This 64-residue minibinder is aimed at BolA-like protein 3 from an arthropod, a member of a family linked to iron-sulfur cluster assembly. Every structure and every binding effect described here is a model's prediction, not a laboratory measurement.

Target sequence: MRLKKTALRKMNKTKLLQLLSRMWNGSNGVLAGKQAEEKMISVLRNRFPQAQLIEVTDVSGGCGAMFDINVVAPEFRGLNTVKQHRIINEVLKEEIKDMHGLRIRTSVPQT
Starting binder sequence: DEEIVEVEVLEDGTVLVPYTADGETYIFNMSNMPPGLTPETVDETFPYLDERMKRVLKKVLALQ

Co-folded model of the target and the binder:
């Protein structure tokens, strides 16, 4: 079992640019494909077994580079939007490494 | 004074930049972007990308 921790960090702009410059020069990531959509749906269904809706849509023209995530789940009840989206980020943190980004939308099912 | 930006750095060094607007959160993996990406090159780098996402990405890049 692999446990990963993330940390919200503040850093100055100069340090951020230096960090990104080294990463971009060495980056050649494999972009996600159709199987990545199915994988993300599976991971989200496992985390939110009572979800009313889980949608994962490629918004990069089929290139598998960026995805729109929409989850409607009772597990979000009592959480503000930031916390809801943070859970999604944590659940998909391995998958996001193979893409350029995500757009996250969440809501609680109507009773 | 230097600007401070909030980023999420994973244990393997991956840098994620969150941006929240209008009830949506964008997470950009800045560690997996094409080299030389700037606010001015977004449209030619990602011609197929959703226009709202392009606008947000340009804002995130301009915070640098």
């Amino acid at each position: 079992m692999r446990l990963k921790k993330t940390a919200l960090r503040k850093m100055n702009k100069t340090k951020l640019l230096q960090l990104l410059s080294r990463m971009w020069n060495g980056s050649n990531g494999v972009l996600a494909g159709k199987q990545a959509e199915e994988k993300m749906i599976s991971v989200l269904r496992n985390r939110f077994p009572q979800a009313q809706l889980i949608e994962v849509t490629d918004v990069s023209g089929g290139c598998g580079a960026m995805f729109d995530i929409n989850v409607v789940a009772p597990e979000f009840r009592g959480l503000n939007t930031v916390k809801q989206h943070r859970i999604i980020n944590e659940v998909l943190k391995e998958e996001i490494k193979d893409m350029h980004g995500l757009r996250i939308r969440t809501s609680v099912p109507q009773t | 004074d230097e600007e401070i930006v909030e980023v999420e750095v994973l244990e393997d060094g991956t840098v994620l930049v969150p941006y929240t607007a209008d009830g949506e959160t964008y997470i950009f993996n800045m560690s997996n972007m094409p080299p030389g990406l700037t606010p001015e090159t977004v449209d030619e780098t990602f011609p197929y990308l959703d226009e709202r996402m392009k606008r947000v990405l340009k804002k995130v890049l301009a915070l640098q």

In its modelled pose, the starting design lies across the target with two of its strands. Binder strand 3 pairs backbone to backbone with the target's H100, L102 and I104, while binder strand 1 pairs in the same way with the target's R9, M11 and K13. Between them, I27 on the binder packs on the target's N89, I96 and I104. Around this core, the binder's E8 and D12 form salt bridges with the target's R86 and K97, D50 does the same with R103, and M53 on helix 2 packs on V59, M66 and R103. This design is the first current lead.

Variant 1: Y48P

Problem: Y48 sits in a binder loop. What happens when its aromatic ring gives way to a compact proline?

Solution: Predicted binding is unchanged, so the current lead stays. Y48 packs on the target's S60 and G61, and P48 packs on the same two residues. The likely reason is that this small, shallow surface does not need an aromatic ring.

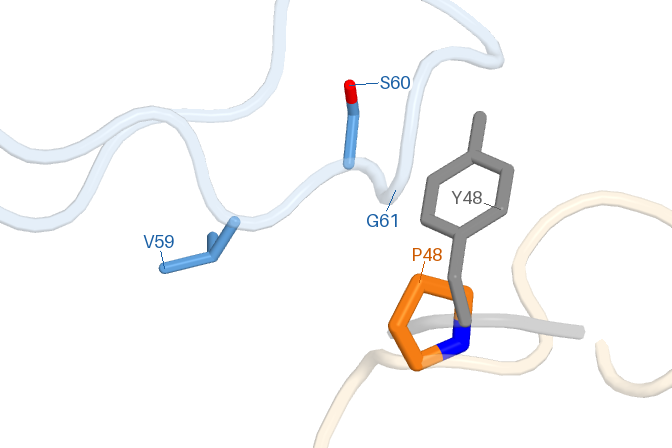
Close-up of Y48P with the target's V59, S60 and G61 in blue, the old side chain in gray and the new one in orange. Only one of the repeated predictions is pictured each time, with dashes for its possible hydrogen bonds; the discussion ignores those that don't recur across predictions.

Variant 2: L63Y

Problem: L63 lies near the end of binder helix 2. Does a larger side chain with a hydroxyl help there?

Solution: The variant scores level with the current lead, which is kept. L63 only grazes the target's K13, whereas Y63 packs on R9 and N12 and its side chain hydrogen-bonds to the backbone of R9. These added contacts perhaps count for little at the edge of the interface.

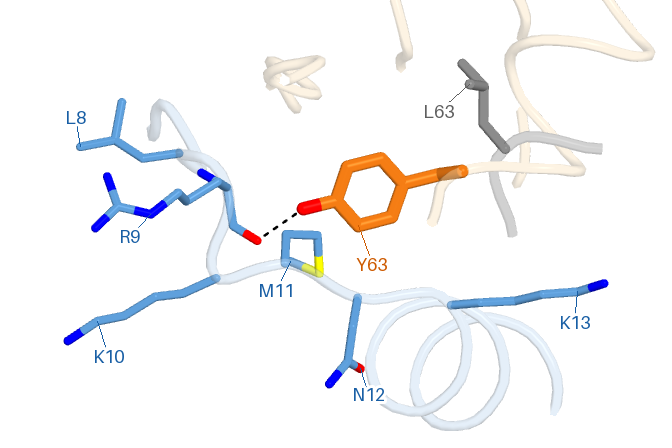
Close-up of L63Y with the target's L8, R9, K10, M11, N12 and K13.

Variant 3: L16I and M30L

Problem: L16 is on binder strand 2 and M30 is in a loop. What do two swaps between oily side chains do?

Solution: Together they leave predicted binding unchanged, and neither is carried forward. L16 packs on the target's I96, but I16 merely skims R86; M30 packs on L20, but L30 only brushes M23. The pose shifts, and E8 and D12 lose their polar links to N89 and K97 while I27 gains L102 and F46 gains C63. Gains and losses may offset each other.

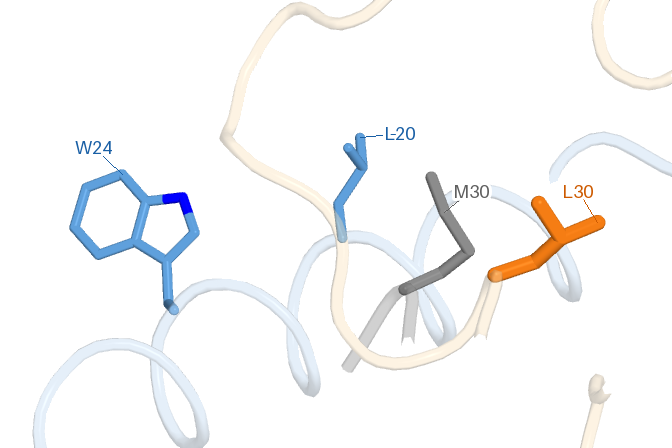
Close-up of M30L with the target's L20 and W24.

Variant 4: P18I, Y26F, N32K and M53Y

Problem: These swaps fall on binder strand 2, strand 3, a loop and helix 2. How does the set compare with the starting design?

Solution: The modelled interface improves, and all four swaps enter the current lead. Residue 18 has no steady target contact either way, and F26 keeps the packing of Y26 on the target's R103. N32 gives up its side-chain hydrogen bonds to the backbone of K97 and M99; K32 packs on M99 and H100, and the binder's backbone bond to H100 survives. Y53 holds the old packing on V59, M66 and R103, adds L102, and hydrogen-bonds to the backbone of F67, L102 and R103. A side chain both aromatic and polar plausibly suits that mixed surface, but the four swaps are not separated here.

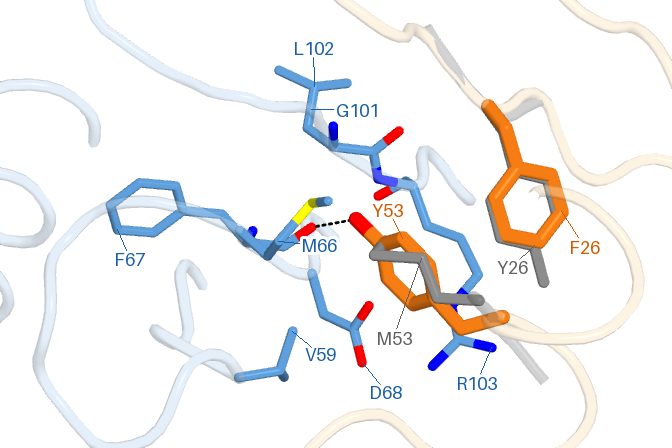
Close-up of M53Y and Y26F with the target's V59, M66, F67, D68, G101, L102 and R103.

Variant 5: A21V

Problem: A21 is on binder strand 2. Can one slightly larger oily side chain matter there?

Solution: It is computed to be favorable, and V21 joins the current lead. Neither A21 nor V21 has a steady target contact, so any effect must be indirect. As the pose shifts, the binder's L10 comes to pack on the target's K93 and K97, and E8 trades its salt bridge with R86 for a hydrogen bond to N89. Y19 and E24, however, lose packing on V82 and R103. The contacts do not clearly explain the gain.

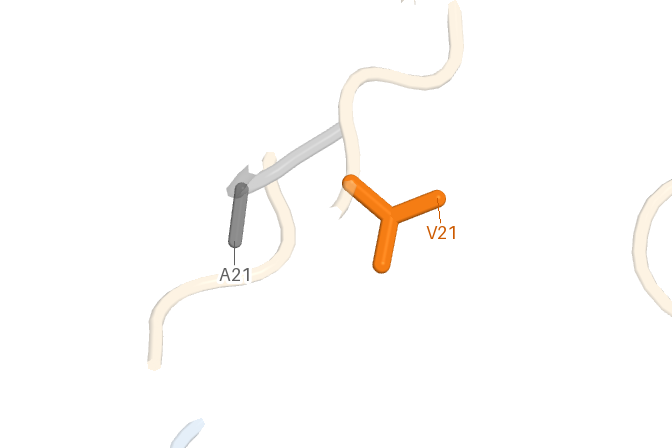
Close-up of A21V, the old binder laid onto the new pose, with no target residue near enough to be drawn.

Variant 6: K32N

Problem: K32 is in the binder loop after strand 3. What if this position alone returns to asparagine?

Solution: Predicted binding holds steady, and the current lead keeps K32. The lysine packs on the target's K97, while N32 makes a side-chain hydrogen bond to the backbone of K97. Both versions keep the binder's backbone bond to H100, which may be why the two are interchangeable.

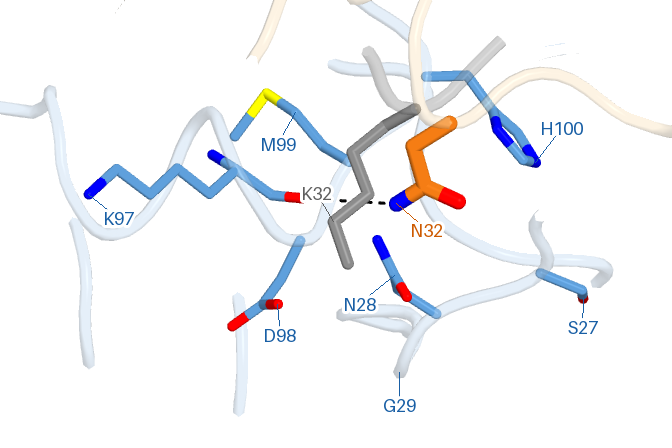
Close-up of K32N with the target's S27, N28, G29, K97, D98, M99 and H100.

Variant 7: E8Q

Problem: E8 sits on binder strand 1. Does its negative charge matter, or only its polarity?

Solution: Affinity is expected to stay about the same, and E8 remains in the current lead. E8 hydrogen-bonds to the target's N89, forms a salt bridge with K93 and lies near the like-charged E90. Q8 keeps the bond to N89 and drops both charge effects, one attractive and one repulsive, which may roughly cancel.

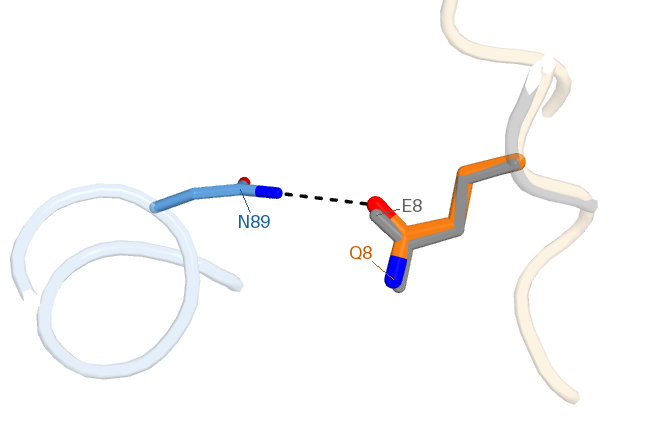
Close-up of E8Q, the old binder laid onto the new pose, with the target's N89.

Variant 8: E8Q and E51D

Problem: The same strand 1 swap is now joined by a shorter acid at position 51 on binder helix 2. Does the pair behave differently?

Solution: No: the pair scores on a par with the current lead, which stands. Q8 again keeps only the hydrogen bond to the target's N89, and residue 51 has no steady target contact before or after. L10 loses its packing on K93 as the pose shifts. An acid swapped for an acid away from the interface would be expected to change little.

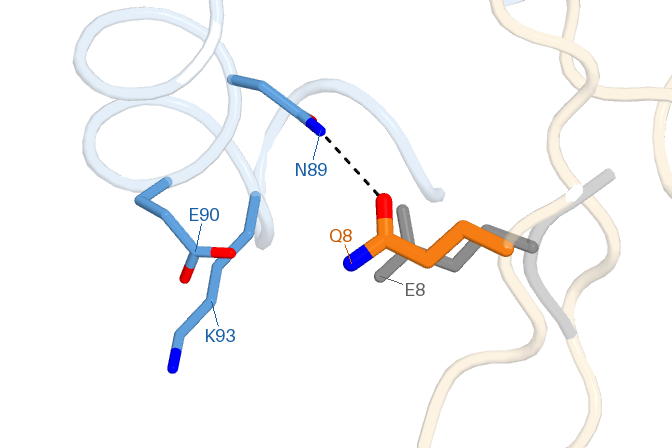
Close-up of E8Q with the target's N89, E90 and K93.

Variant 9: N29P

Problem: N29 is at the end of binder strand 3. Can proline take its place?

Solution: The swap is expected to reduce affinity, and N29 stays. The side chain of N29 hydrogen-bonds to the backbone of the target's I96, K97 and M99, and its own backbone pairs with H100. P29 merely packs on I96 and M99. Proline has neither a polar side chain nor a backbone N-H, which probably accounts for the loss. Nearby, F28 exchanges packing on M66 for G101.

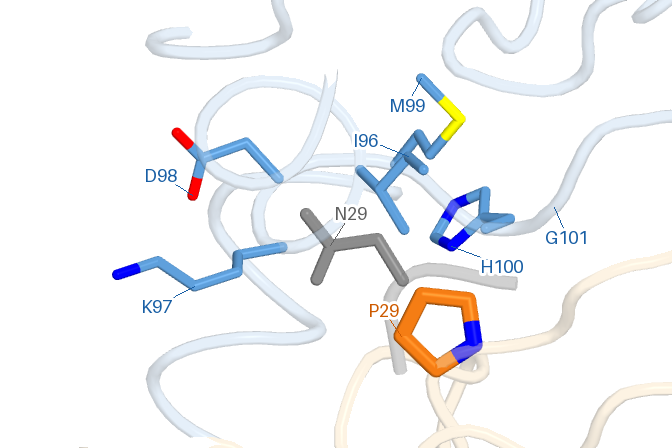
Close-up of N29P with the target's I96, K97, D98, M99, H100 and G101.

Variant 10: F26Y and S31Q

Problem: F26 is on binder strand 3 and S31 is in the following loop. What do a restored hydroxyl and a longer polar side chain bring?

Solution: Predicted binding is unchanged, so neither swap is adopted. F26 packs on the target's R103; Y26 does too and adds a hydrogen bond to it. S31 only skims R22 and M23, and Q31 touches nothing steadily. Meanwhile N29 loses its bond to the backbone of M99, which may offset the new one.

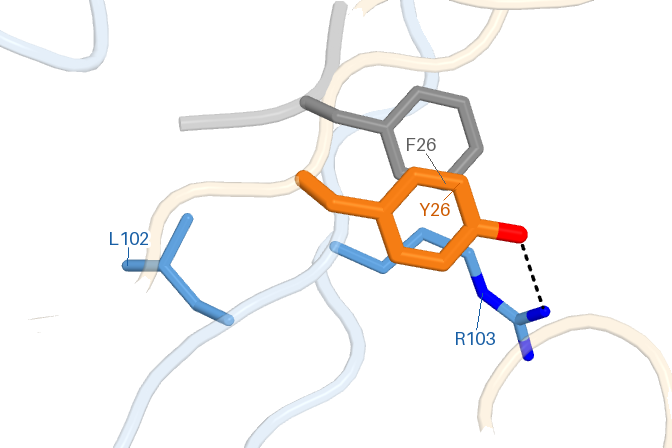
Close-up of F26Y with the target's L102 and R103.

Variant 11: E2D, L10H, K32L and K59R

Problem: Two of these swaps, at 10 on binder strand 1 and 32 in a loop, fall at the interface; 2 and 59 lie outside it. What is the joint effect?

Solution: The modelled interface deteriorates, and the current lead is unchanged. L10 packs on the target's K93 and K97, while H10 only grazes K97. L32 packs on D98 and M99 and keeps the backbone bond to H100. Elsewhere, F28 loses M66 and L49 loses V59. The weaker packing of a more polar residue 10 may contribute, but the set cannot be untangled.

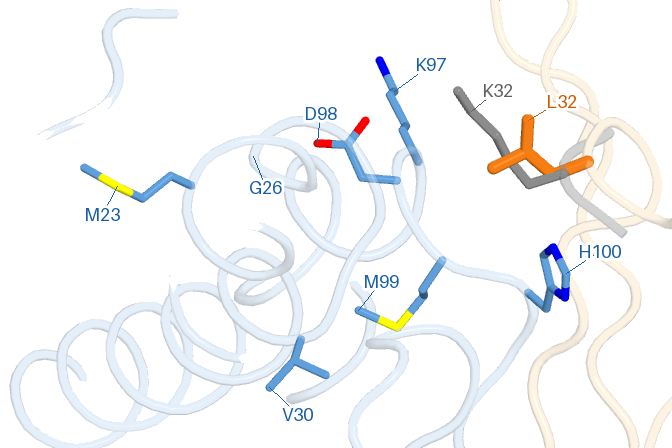
Close-up of K32L with the target's M23, G26, V30, K97, D98, M99 and H100.

Variant 12: D12P, L16V, F46E and D50A

Problem: Three loop positions and one on binder strand 2 change together. How much does the interface depend on them?

Solution: This variant scores far below the current lead and is dropped. F46 packs on the target's M66 and H100, L16 packs on I96, and D50 forms a salt bridge with R103; E46, V16 and A50 make no steady contact. D12 only brushes K97, and P12 loses even that. Placing a charge where an aromatic ring met M66 is a plausible part of the damage, though no single swap can be blamed.

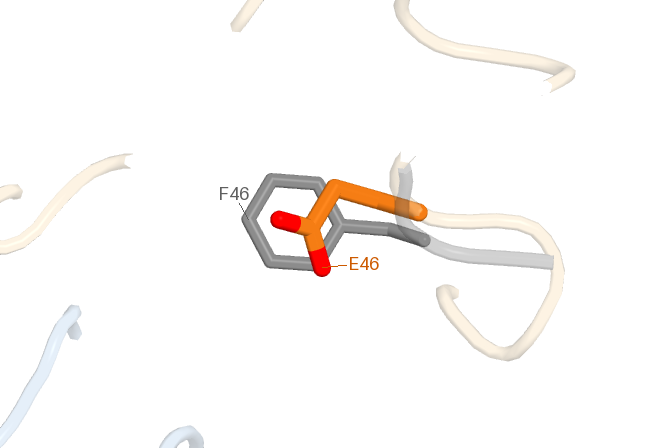
Close-up of F46E, the old binder laid onto the new pose, with no target residue near enough to be drawn.

Variant 13: E8Y and F28V

Problem: E8 on binder strand 1 becomes aromatic, and F28 on strand 3 becomes smaller. Does the binding mode survive?

Solution: The pair is computed to be strongly unfavorable, and the current lead holds. E8 has its polar contacts with the target's N89 and K93, and F28 packs on M66. The variant's placement is too uncertain to read new contacts from. Losing the charge and the aromatic ring may both hurt, but the model cannot say which matters more.

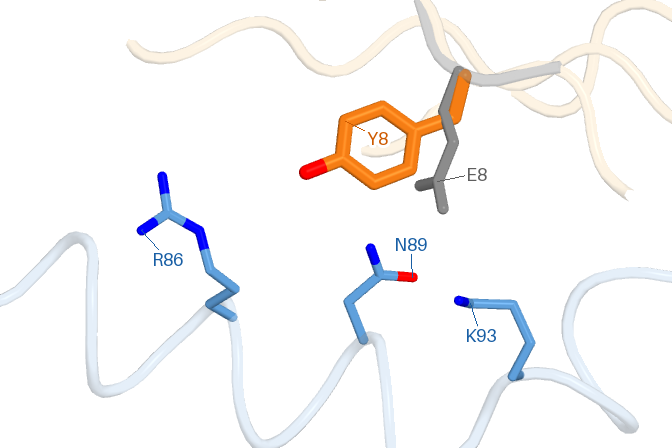
Close-up of E8Y, the variant laid onto the earlier design's pose, with the target's R86, N89 and K93.

Variant 14: L10M

Problem: L10 is on binder strand 1. Will another oily side chain serve in its place?

Solution: Predicted binding is unchanged, and L10 is retained. Both L10 and M10 pack on the target's K93 and K97, even though the pose shifts. Their similar size and oily character probably explain the match.

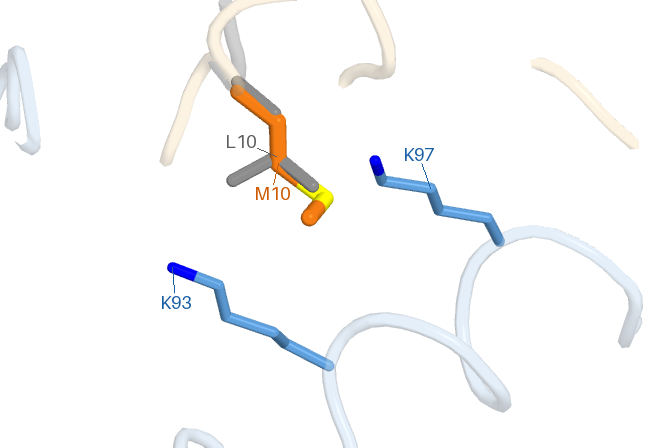
Close-up of L10M, the old binder laid onto the new pose, with the target's K93 and K97.

Variant 15: E2D, P34F, F46M and D50N

Problem: Three binder loop positions at the interface change, along with residue 2 outside it. Does the loop surface tolerate this?

Solution: Affinity is expected to fall, so none of the swaps is kept. P34 packs on the target's H100, but F34 barely meets it. M46 holds on to M66 and gains W24 but loses H100. D50 has a salt bridge with R103 that the uncharged N50 replaces with a glancing contact. Loss of that charge pairing may contribute, though the swaps are not separated.

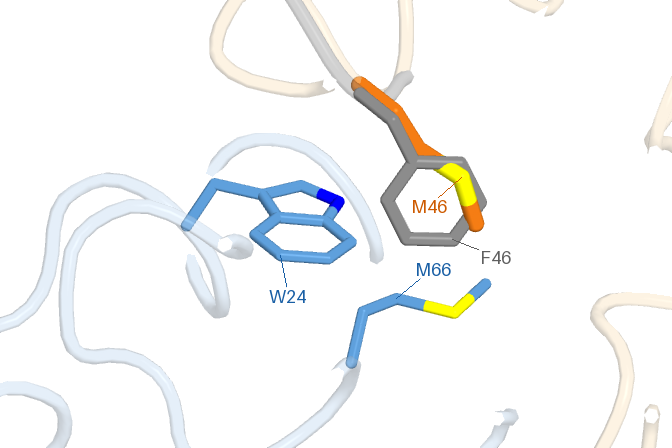
Close-up of F46M, the old binder laid onto the new pose, with the target's W24 and M66.

Variant 16: L10Y, I27L, K32E and L57W

Problem: Binder strands 1 and 3, a loop and helix 2 each take one swap. Can larger rings and a reversed charge be absorbed?

Solution: The modelled interface deteriorates sharply, and the current lead remains. Y10 still packs on the target's K93 and K97, and W57 gains M66 and H100. L27 keeps I96, L102 and its backbone pairing but loses N89 and I104; E32 loses its packing on K97, and F28 loses M66. The reduced oily contact at 27 is one possible cause among several.

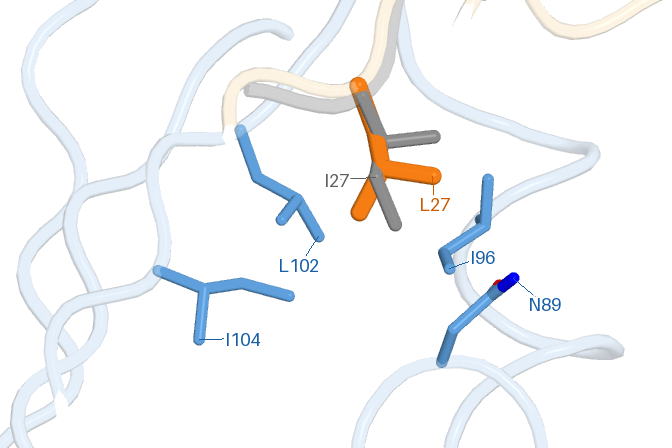
Close-up of I27L, the old binder laid onto the new pose, with the target's N89, I96, L102 and I104.

Variant 17: D1T, E3V, I4L and Y53F

Problem: Three swaps cluster at the start of the binder, and Y53 on helix 2 loses its hydroxyl. Is that hydroxyl needed?

Solution: The set scores about level with the current lead, which keeps its residues. F53 retains packing on the target's V59, M66, L102 and R103 but loses the side-chain hydrogen bonds to the backbone of F67 and R103. L4 newly packs on V82, and E11 gains a salt bridge with K97; residues 1 and 3 have no steady contact. The aromatic ring may do most of the work at 53, unless the other changes mask a loss.

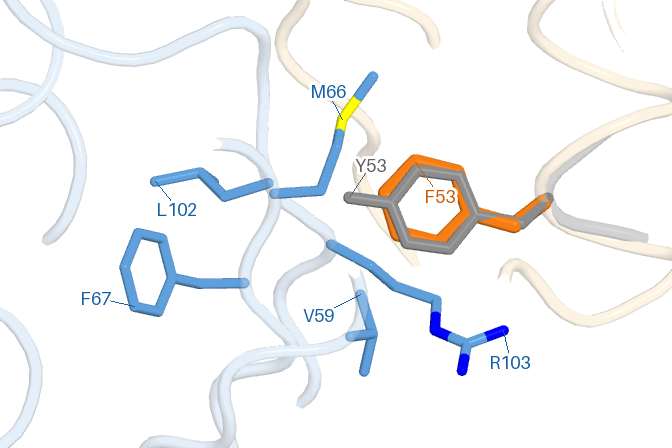
Close-up of Y53F, the old binder laid onto the new pose, with the target's V59, M66, F67, L102 and R103.

Variant 18: D1S and R52K

Problem: D1 is at the binder's start and R52 is on helix 2. Can two swaps at the margins shift the result?

Solution: Predicted binding is improved, and both swaps are carried forward. Residue 1 has no steady target contact before or after. R52 has none either, and K52 only grazes the target's R103, while E24 gains packing on that same arginine. Such small changes in contact do not fully explain the gain.

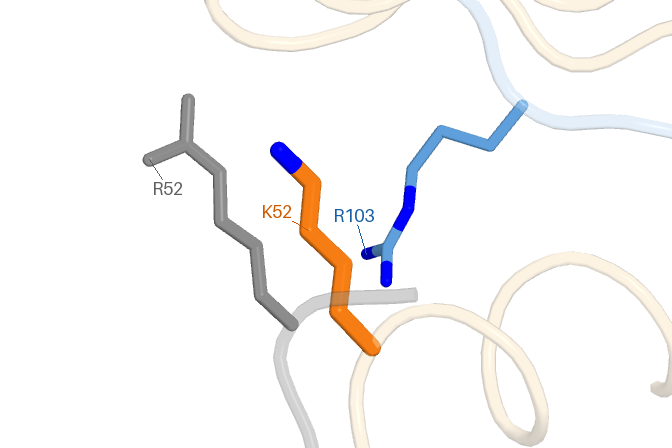
Close-up of R52K with the target's R103.

The last current lead is the best design overall. It carries D1S, P18I, A21V, Y26F, N32K, R52K and M53Y, and it scores far above the starting design in the predictions.

Final binder sequence: SEEIVEVEVLEDGTVLVIYTVDGETFIFNMSKMPPGLTPETVDETFPYLDEKYKRVLKKVLALQ

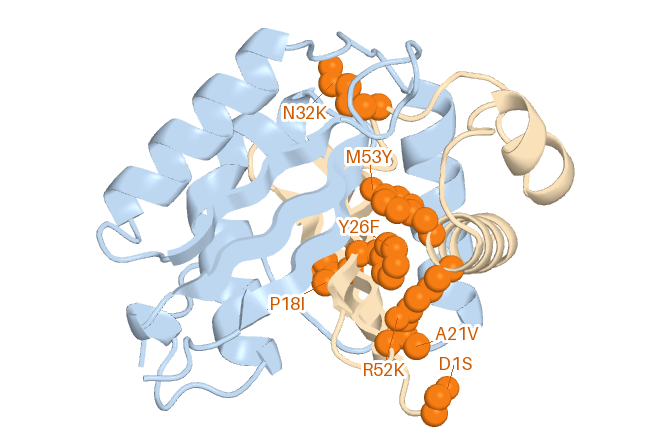
The whole final complex, target in pale blue and binder in pale orange, with the side chains that differ from the start shown as orange spheres.

What this target wants from a binder

The predictions favor a binder strand laid along the target's stretch from H100 to I104, paired through its backbone. On that strand, position 27 wants an oily side chain against the target's I96, L102 and I104; isoleucine serves, while leucine appears only in a losing set. Position 29 gives the clearest lesson: asparagine bonds to the target's backbone, and proline alone is predicted to weaken binding. At 26, phenylalanine and tyrosine both pack on R103.

Around the strand, the predictions favor an aromatic residue at 53 against V59, M66, L102 and R103. Phenylalanine looks right at 28 and 46, near M66, although the replacements there were only seen alongside other swaps. Position 10 accepts leucine or methionine over K93 and K97; histidine and tyrosine occur only in losing sets. Position 8 needs a polar side chain that reaches N89, with or without charge, and an acid at 50 can pair with R103. Position 32 takes lysine or asparagine equally well, and 48 tolerates proline.

The predictions advise against proline at 29 and, more tentatively, against a charge at 46 or the loss of the acid at 50. Finally, A21V improves the prediction without touching the target, so positions outside the interface deserve attention too, even when the contacts cannot say why.